Student: The target is sperm-associated antigen 7, with this sequence: GSSGSSGQKVEFRKRMEKEVSDFIQDSGQIKKKFQPMNKIERSILHDVVEVAGLTSFSFGEDDDCRYVMIFKKEFAPSDEELDSYRRGSGPSSG
The starting nanobody has this sequence: QVQLQESGGGLVQAGGSLRLSCAASERIFSTFRPGWFRQAPGREREFLAQISAFGGRTYYAESVKDRTTISRDNAKNTVYLEMNNLNADDTGIYFCAAGEGLFLYGRDEDAYWGQGTQVTVSS
The structures here are modelled, and every effect on binding comes from a computed interface score, not an experiment. The first candidate carries A53R, in CDR2, counting residues straight along the nanobody chain. What does swapping a small side chain for a long, positive one do?

Tutor: It is predicted to be deleterious, so the starting design stays the running best. The binder's A53 only grazes target D47, and R53 gets no reliably placed contact in the model. An arginine near an aspartate sounds attractive, but no pairing with D47 can be read from this model. Perhaps the larger side chain is hard to fit where alanine sat, though the contacts alone don't settle it.

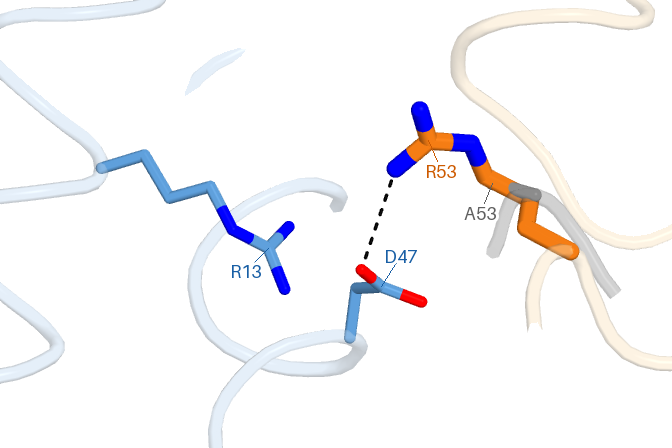
A53R in CDR2, with target residues R13 and D47; the old side chain is gray, the new one orange and the target's residues blue. Here and below, any dashes link polar atoms that lie close in one sampled model; the text follows the consensus of the predictions, so the two can differ.

Student: Next is R33Y/G101R, which removes an arginine from CDR1 and adds one in CDR3. Does the position of the positive charge matter?

Tutor: This candidate is predicted to bind more weakly than the running best, which is unchanged. In the starting design, R33 forms a salt bridge with target E50, on a helix, while G101 makes only slight contact with H46. Neither Y33 nor R101 has a contact the model places with confidence. A likely factor is that tyrosine has no positive charge to offer E50, but the two mutations came together, so the loss can't be assigned to either.

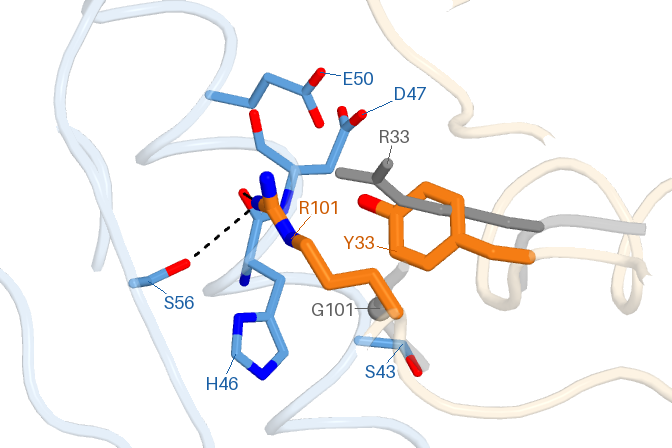
R33Y/G101R, with target residues S43, H46, D47, E50 and S56.

Student: What about F32Y/Y59G? The first adds a hydroxyl to a CDR1 aromatic, and the second strips a CDR2 tyrosine down to glycine.

Tutor: The pair comes out behind in the prediction, and neither mutation is kept. F32 lies against K39, I40 and S43 of the target, and Y59 hydrogen-bonds to E50. The model gives no dependable contacts for either replacement. Glycine has no side chain with which to hold E50, which may contribute, but how much F32Y matters is left open.

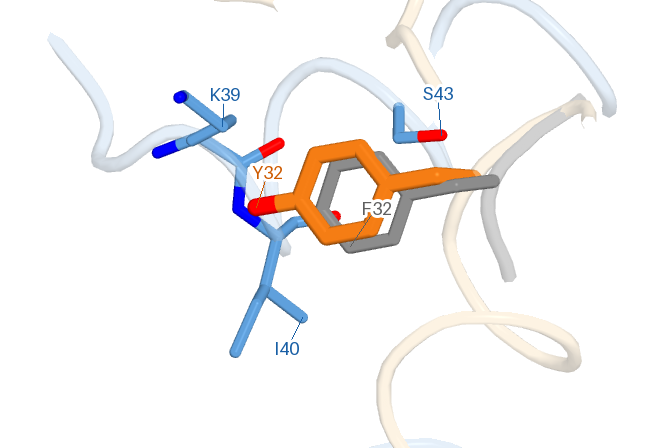
F32Y laid onto the earlier design's pose, with target residues K39, I40 and S43.

Student: R57S is a single mutation in CDR2, trading a long positive side chain for a short polar one. Does the interface notice?

Tutor: Hardly: it is predicted to be neutral. It isn't carried forward, so R57 stays in the running best. In this pose R57 makes only light contact with target E50 and V51, and S57 has no lasting contact at all. The simplest inference is that there was little here to lose.

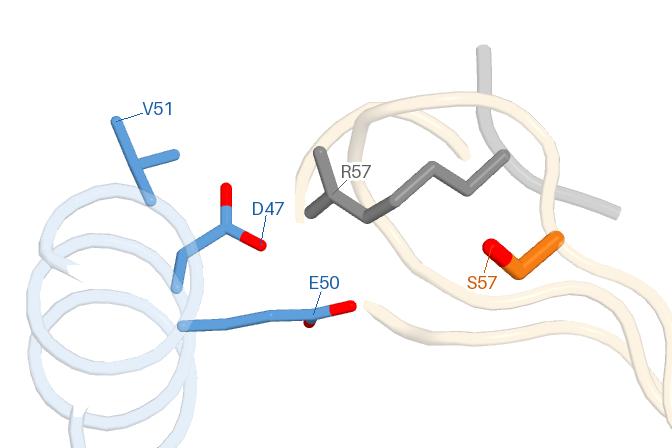
R57S in CDR2, with target residues D47, E50 and V51.

Student: Now F32L/R33D, two neighbours in CDR1. One mutation keeps a hydrophobic side chain, and the other reverses a charge. How does that fare?

Tutor: It is predicted to be damaging, and the starting design remains the running best. F32 gives up its place against K39, I40 and S43, and R33 its salt bridge with E50, with no trustworthy contacts modelled for L32 or D33. An aspartate facing the target's glutamate would put two negative charges near each other, a plausible reason for the loss. Still, F32L was changed at the same time and may share the blame.

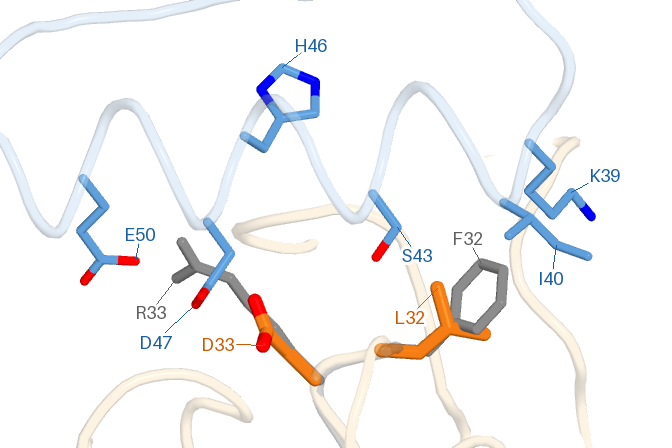
F32L/R33D laid onto the earlier design's pose, with target residues K39, I40, S43, H46, D47 and E50.

Student: Moving to CDR3, E100Q/Y105S neutralizes a glutamate and shrinks a tyrosine. What is the outcome?

Tutor: This candidate is predicted to diminish binding, so both original residues stay. E100 is busy in the starting design: it forms a salt bridge with target R42, hydrogen-bonds to S58, and sits against R42, S43 and H46. Y105 lies against F57, and its backbone hydrogen-bonds to R86. None of this is reliably replaced. Glutamine is close to glutamate in size but has no charge for R42, which may matter; the part played by Y105S can't be separated out.

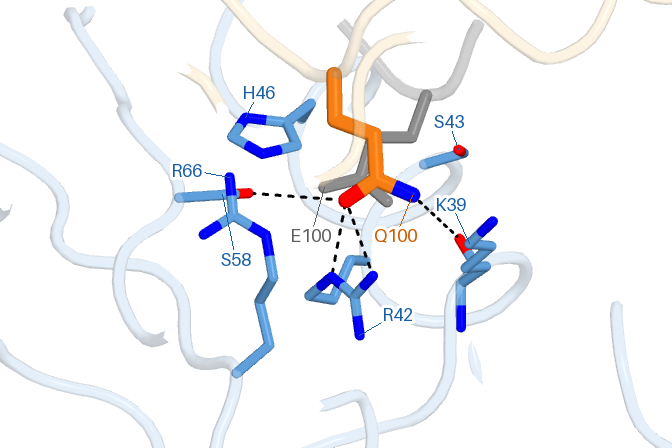
E100Q, with target residues K39, R42, S43, H46, S58 and R66.

Student: R33P/F54S touches CDR1 and CDR2 together. Can proline and serine stand in for arginine and phenylalanine?

Tutor: Not according to the model: the pair is predicted to be deleterious, and the running best doesn't change. R33 loses its salt bridge with E50. F54 had been lying against V51, with its backbone hydrogen-bonded to D47. Neither new residue has a confidently modelled contact. Both replacements are smaller, and proline is uncharged, so lost charge and lost bulk are both candidate causes.

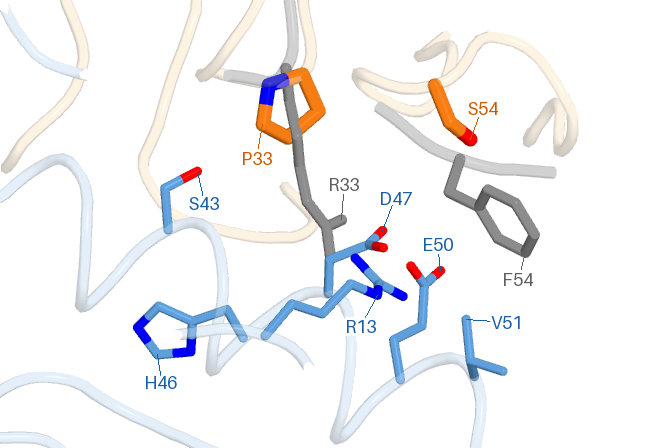
R33P/F54S, with target residues R13, S43, H46, D47, E50 and V51.

Student: E100Y changes only the CDR3 glutamate, to a large aromatic. Could a tyrosine make up for the missing charge?

Tutor: It is predicted to bind more weakly, so E100 stays. Because this mutation stands alone, the effect belongs to position 100. The salt bridge with R42, the hydrogen bond to S58 and the contacts with S43 and H46 have no dependable substitute in the model. Tyrosine brings bulk but no negative charge, and this part of the target is rich in arginine, which probably explains the preference for glutamate.

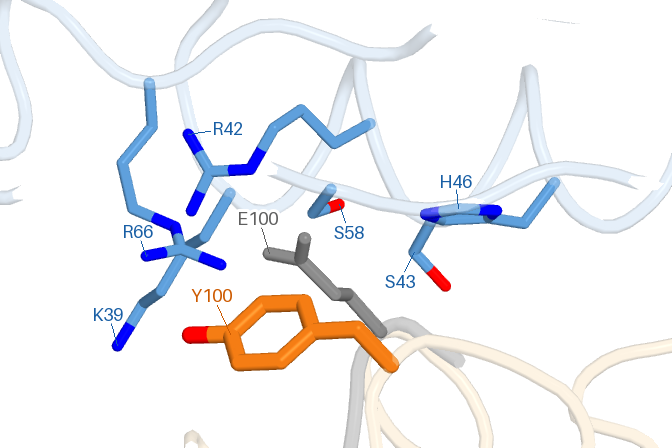
E100Y, with target residues K39, R42, S43, H46, S58 and R66.

Student: Y105K is another single mutation in CDR3, replacing an aromatic with a positive, flexible side chain. What happens there?

Tutor: It is predicted to boost binding by a large margin and becomes the new running best. Y105 gives up F57 and its backbone hydrogen bond to R86, while K105 rests against target T55. That exchange looks too modest to explain the gain. The whole binder also shifts its pose: T31 and F54 now lie against S43, and R33 against E50, while F32 leaves I40 and S43 and Y59 loses its hydrogen bond to E50. The improvement may come from this resettling more than from the lysine's own contact, but the contacts don't prove it.

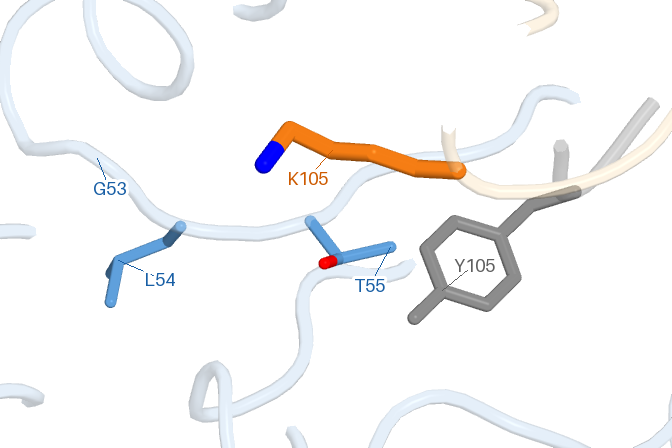
Y105K, with the old binder laid onto the new pose and target residues G53, L54 and T55.

Student: On that background, F54S is tried alone in CDR2. How much does the phenylalanine matter?

Tutor: A great deal: the mutation is predicted to be strongly deleterious, and F54 is retained. In the running best, F54 lies against S43, I44 and D47 on the target's helices. S54 has no contact the model can place reliably. Serine is small and polar, so it probably can't fill the space or supply the hydrophobic surface of the aromatic ring.

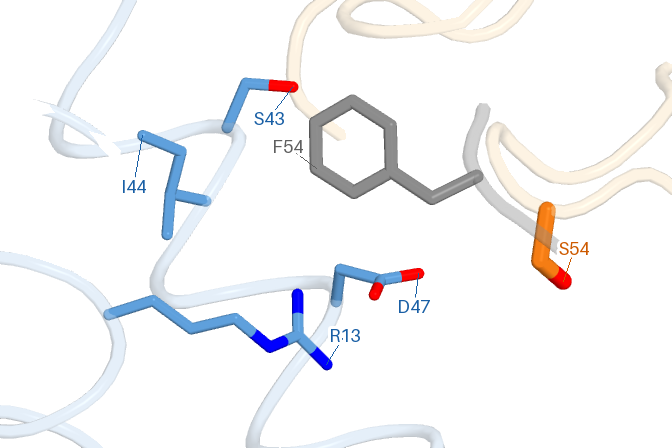
F54S, with target residues R13, S43, I44 and D47.

Student: I28T/T31L, in CDR1, swaps a hydrophobic residue for a polar one and, three positions on, does the reverse. Where does that leave the design?

Tutor: It comes out ahead in the prediction, and both mutations are carried forward with Y105K. I28 had no lasting contact, whereas T28 hydrogen-bonds to target K39 and lies against it. L31 keeps T31's contacts with I40 and S43, along with the backbone hydrogen bond to S43, and adds contact with K39. Elsewhere, E26 gains a salt bridge with K39, S52 a hydrogen bond to E50, and R107 a contact with D79. In exchange, R107's backbone hydrogen bond to R86 and two contacts with R66, from D108 and D110, are lost. A fuller grip on K39 is a reasonable explanation, but the two mutations can't be credited separately.

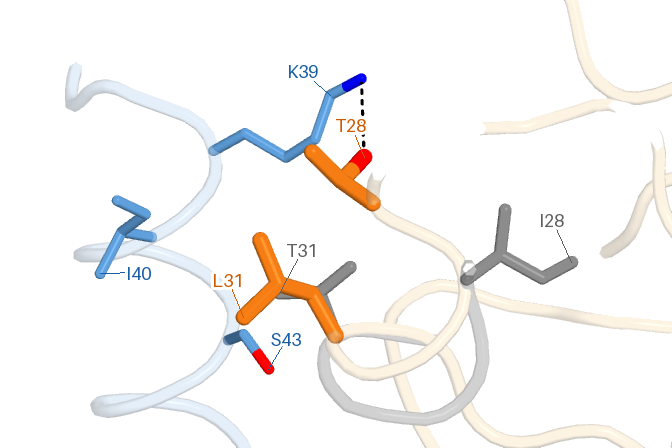
I28T/T31L, with target residues K39, I40 and S43.

Student: R33V/E100D removes one charge and shortens the side chain that carries another. Is that tolerated?

Tutor: No, it is predicted to be strongly damaging, and the running best stands. There, R33 has a salt bridge with E50 and hydrogen bonds to S43, including one to its backbone. E100 has salt bridges with R42 and R66 and a hydrogen bond to S58. The model offers no firm contacts for V33 or D100. Valine can neither pair with E50 nor hydrogen-bond through its side chain, which probably hurts. Aspartate keeps the charge on a shorter side chain, and its share of the loss is unknown.

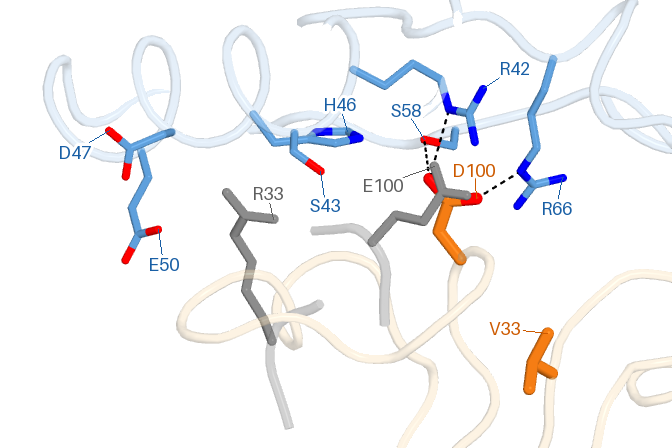
R33V/E100D, with target residues R42, S43, H46, D47, E50, S58 and R66.

Student: R33N/L102H keeps position 33 polar and puts a histidine in CDR3. Is polarity enough?

Tutor: It doesn't appear to be: this candidate is predicted to bind far more weakly, and it is dropped. N33 has no lasting contact with the target, while H102 still lies against E50, as L102 did. Y59 gains contact with E50, but E26 and T28 lose their hold on K39, and S52 its hydrogen bond to E50. The contacts point towards the loss of arginine's length and charge, although L102H can't be cleared.

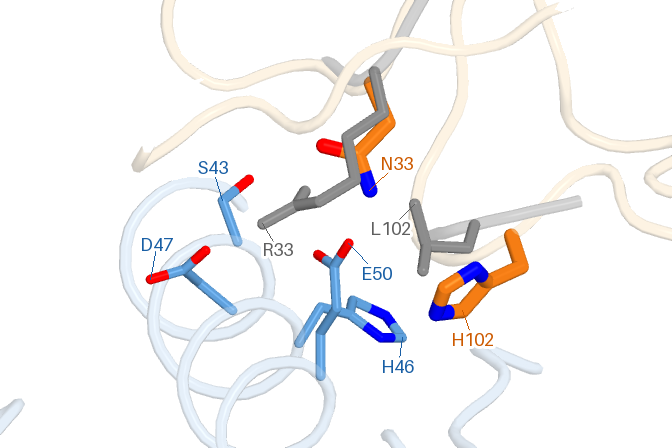
R33N/L102H, with target residues S43, H46, D47 and E50.

Student: L31Y returns to CDR1, replacing the leucine with a larger aromatic that has a hydroxyl. Which does the target prefer?

Tutor: Neither, clearly: the mutation is predicted to be neutral, and L31 stays in the running best. Y31 keeps contact with I40 and S43, and its backbone still hydrogen-bonds to S43. It gives up K39 but gains a hydrogen bond to target K9, while S52 loses its bond to E50. The gains and losses seem roughly to cancel.

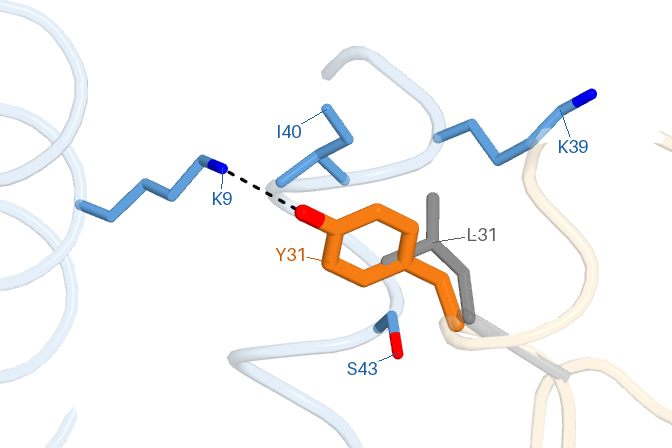
L31Y, with target residues K9, K39, I40 and S43.

Student: In R33F/L102K, the positive charge leaves position 33 and another appears at 102. Can one make up for the other?

Tutor: Not in the prediction, where the pair is strongly deleterious and is not kept. F33 finds contact with H46 and D47 but loses the salt bridge with E50 and the hydrogen bonds to S43. K102 hardly meets E50, so the relocated charge forms no modelled pairing there. T28, S52 and F54 lose contacts as well. Phenylalanine's lack of charge is a likely factor, with L102K as a possible accomplice.

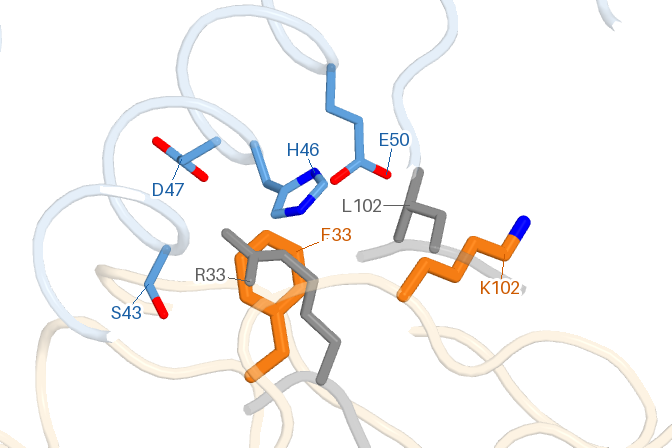
R33F/L102K, with target residues S43, H46, D47 and E50.

Student: G101D/L102Q puts a negative and a polar side chain side by side in CDR3. How does the interface respond?

Tutor: Badly: it is predicted to be far behind the running best, which is unchanged. That is striking, because D101 gains a salt bridge with R86, a hydrogen bond to the backbone of S58 and contact with F57. Q102, however, swaps leucine's contact with E50 for light touches on E50, L54, T55 and S56. E26 and T28 let go of K39, and R33 loses its hydrogen bond to the backbone of S43. The new contacts may cost more elsewhere than they bring, but the model doesn't show which mutation is responsible.

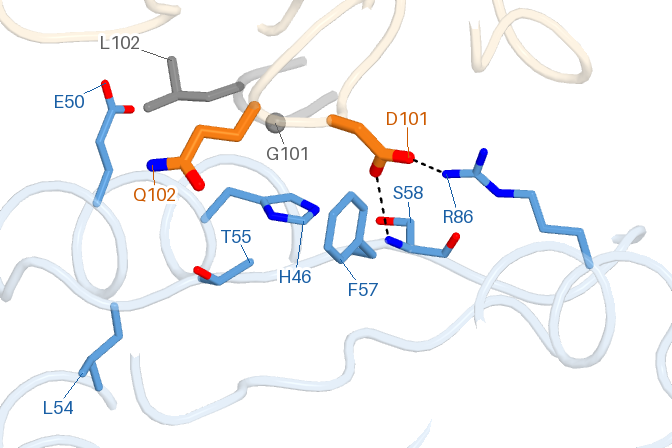
G101D/L102Q, with target residues H46, E50, L54, T55, F57, S58 and R86.

Student: F54S/D110Q pairs the serine seen earlier with the loss of a CDR3 charge. What does the combination do?

Tutor: It is predicted to be strongly damaging, and it is set aside. S54 has no lasting contact, and Q110 trades a salt bridge with R86 for a hydrogen bond to R66. The pose shifts, L104 comes to rest against F57, and E26 and T28 lose K39. F54S alone already brought a large predicted loss, so lost aromatic bulk may well account for much of this one. What D110Q adds can't be told.

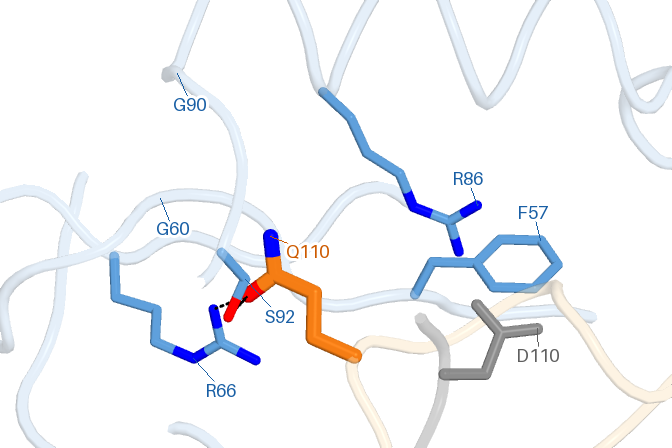
D110Q, from the F54S/D110Q candidate, with target residues F57, G60, R66, R86, G90 and S92.

Student: R33Q/D110Q neutralizes one positive and one negative residue, in CDR1 and CDR3. Does the balance hold?

Tutor: It doesn't: the pair is predicted to diminish binding severely, and the running best survives. Q33 makes only glancing contact with H46 and E50, and Q110 lies against R66 instead of pairing with R86. The pose moves, and E100 gains a salt bridge with K39, while E26, T28 and S52 lose their bonds. Glutamine is polar but uncharged, so losing charge pairs is a sensible inference, though not one that separates the two positions.

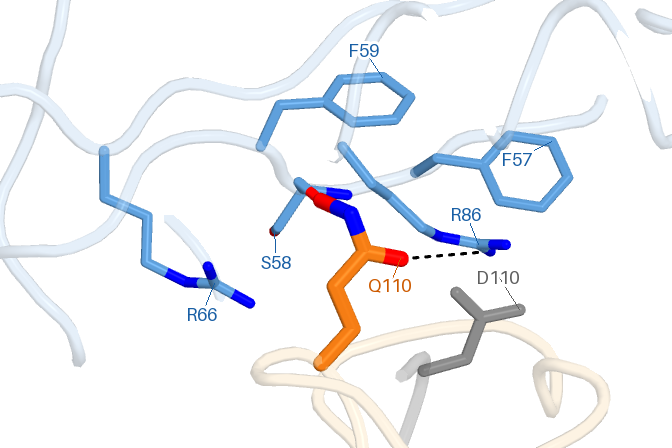
D110Q, from the R33Q/D110Q candidate, with the old binder laid onto the new pose and target residues F57, S58, F59, R66 and R86.

Student: L102P changes the CDR3 leucine alone. Does proline do the same job?

Tutor: It is predicted to be deleterious, so L102 remains. P102 itself still lies against E50 and adds contact with H46. The visible losses are elsewhere: R33 gives up a hydrogen bond to S43 and its close contact with E50, and S52 its hydrogen bond to E50. Proline is more rigid than leucine, which might disturb the surroundings, but the contacts only hint at that.

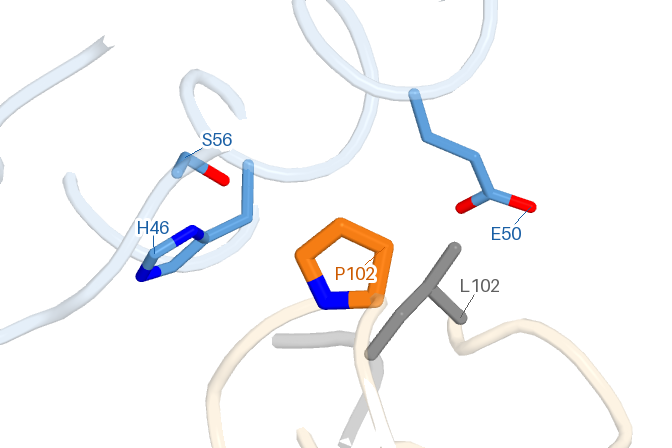
L102P, with target residues H46, E50 and S56.

Student: Which design is the overall best, then?

Tutor: The one carrying I28T/T31L/Y105K, predicted to bind far more tightly than the start, with moderate confidence in its modelled interface. Its sequence is: QVQLQESGGGLVQAGGSLRLSCAASERTFSLFRPGWFRQAPGREREFLAQISAFGGRTYYAESVKDRTTISRDNAKNTVYLEMNNLNADDTGIYFCAAGEGLFLKGRDEDAYWGQGTQVTVSS

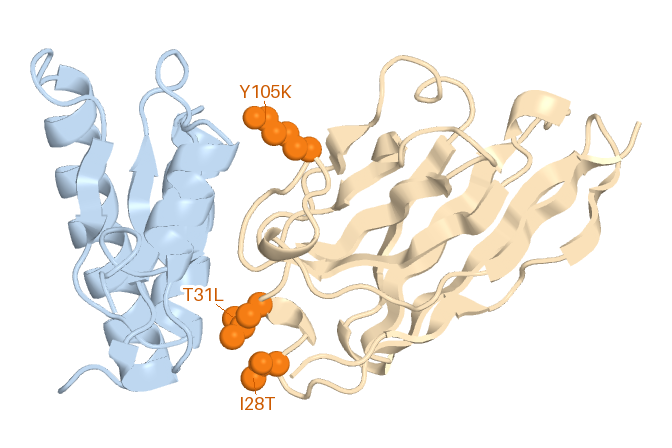
The whole final complex, with the target in pale blue, the binder in pale orange, and the side chains that differ from the start as orange spheres.

Student: What does this target want from a binder?

Tutor: The predictions favor a binder that matches the charges on the target's helices and keeps an aromatic against them. At position 33, that means arginine, facing E50 and S43. Tyrosine, aspartate, proline, valine, asparagine, phenylalanine and glutamine all come out behind, though always alongside a second mutation. At position 100, glutamate suits R42, R66 and S58; tyrosine alone is predicted to be worse, while glutamine and aspartate were tested only in losing pairs.

Position 54 favors phenylalanine against S43, I44 and D47, and serine there is the clearest thing to avoid. Position 102 favors leucine: proline alone is predicted to be worse, and histidine, lysine and glutamine appear only in losing pairs. Around K39, threonine at 28 and leucine at 31 work well together, and tyrosine at 31 is about as good as leucine. Lysine at 105 is favored over tyrosine, apparently through a new pose.

Two cautions remain. A large side chain at position 53 is best avoided, judging by arginine. And R57 looked dispensable in the starting pose, but in the final model it forms salt bridges with D47 and E50, so that earlier neutral result may no longer apply.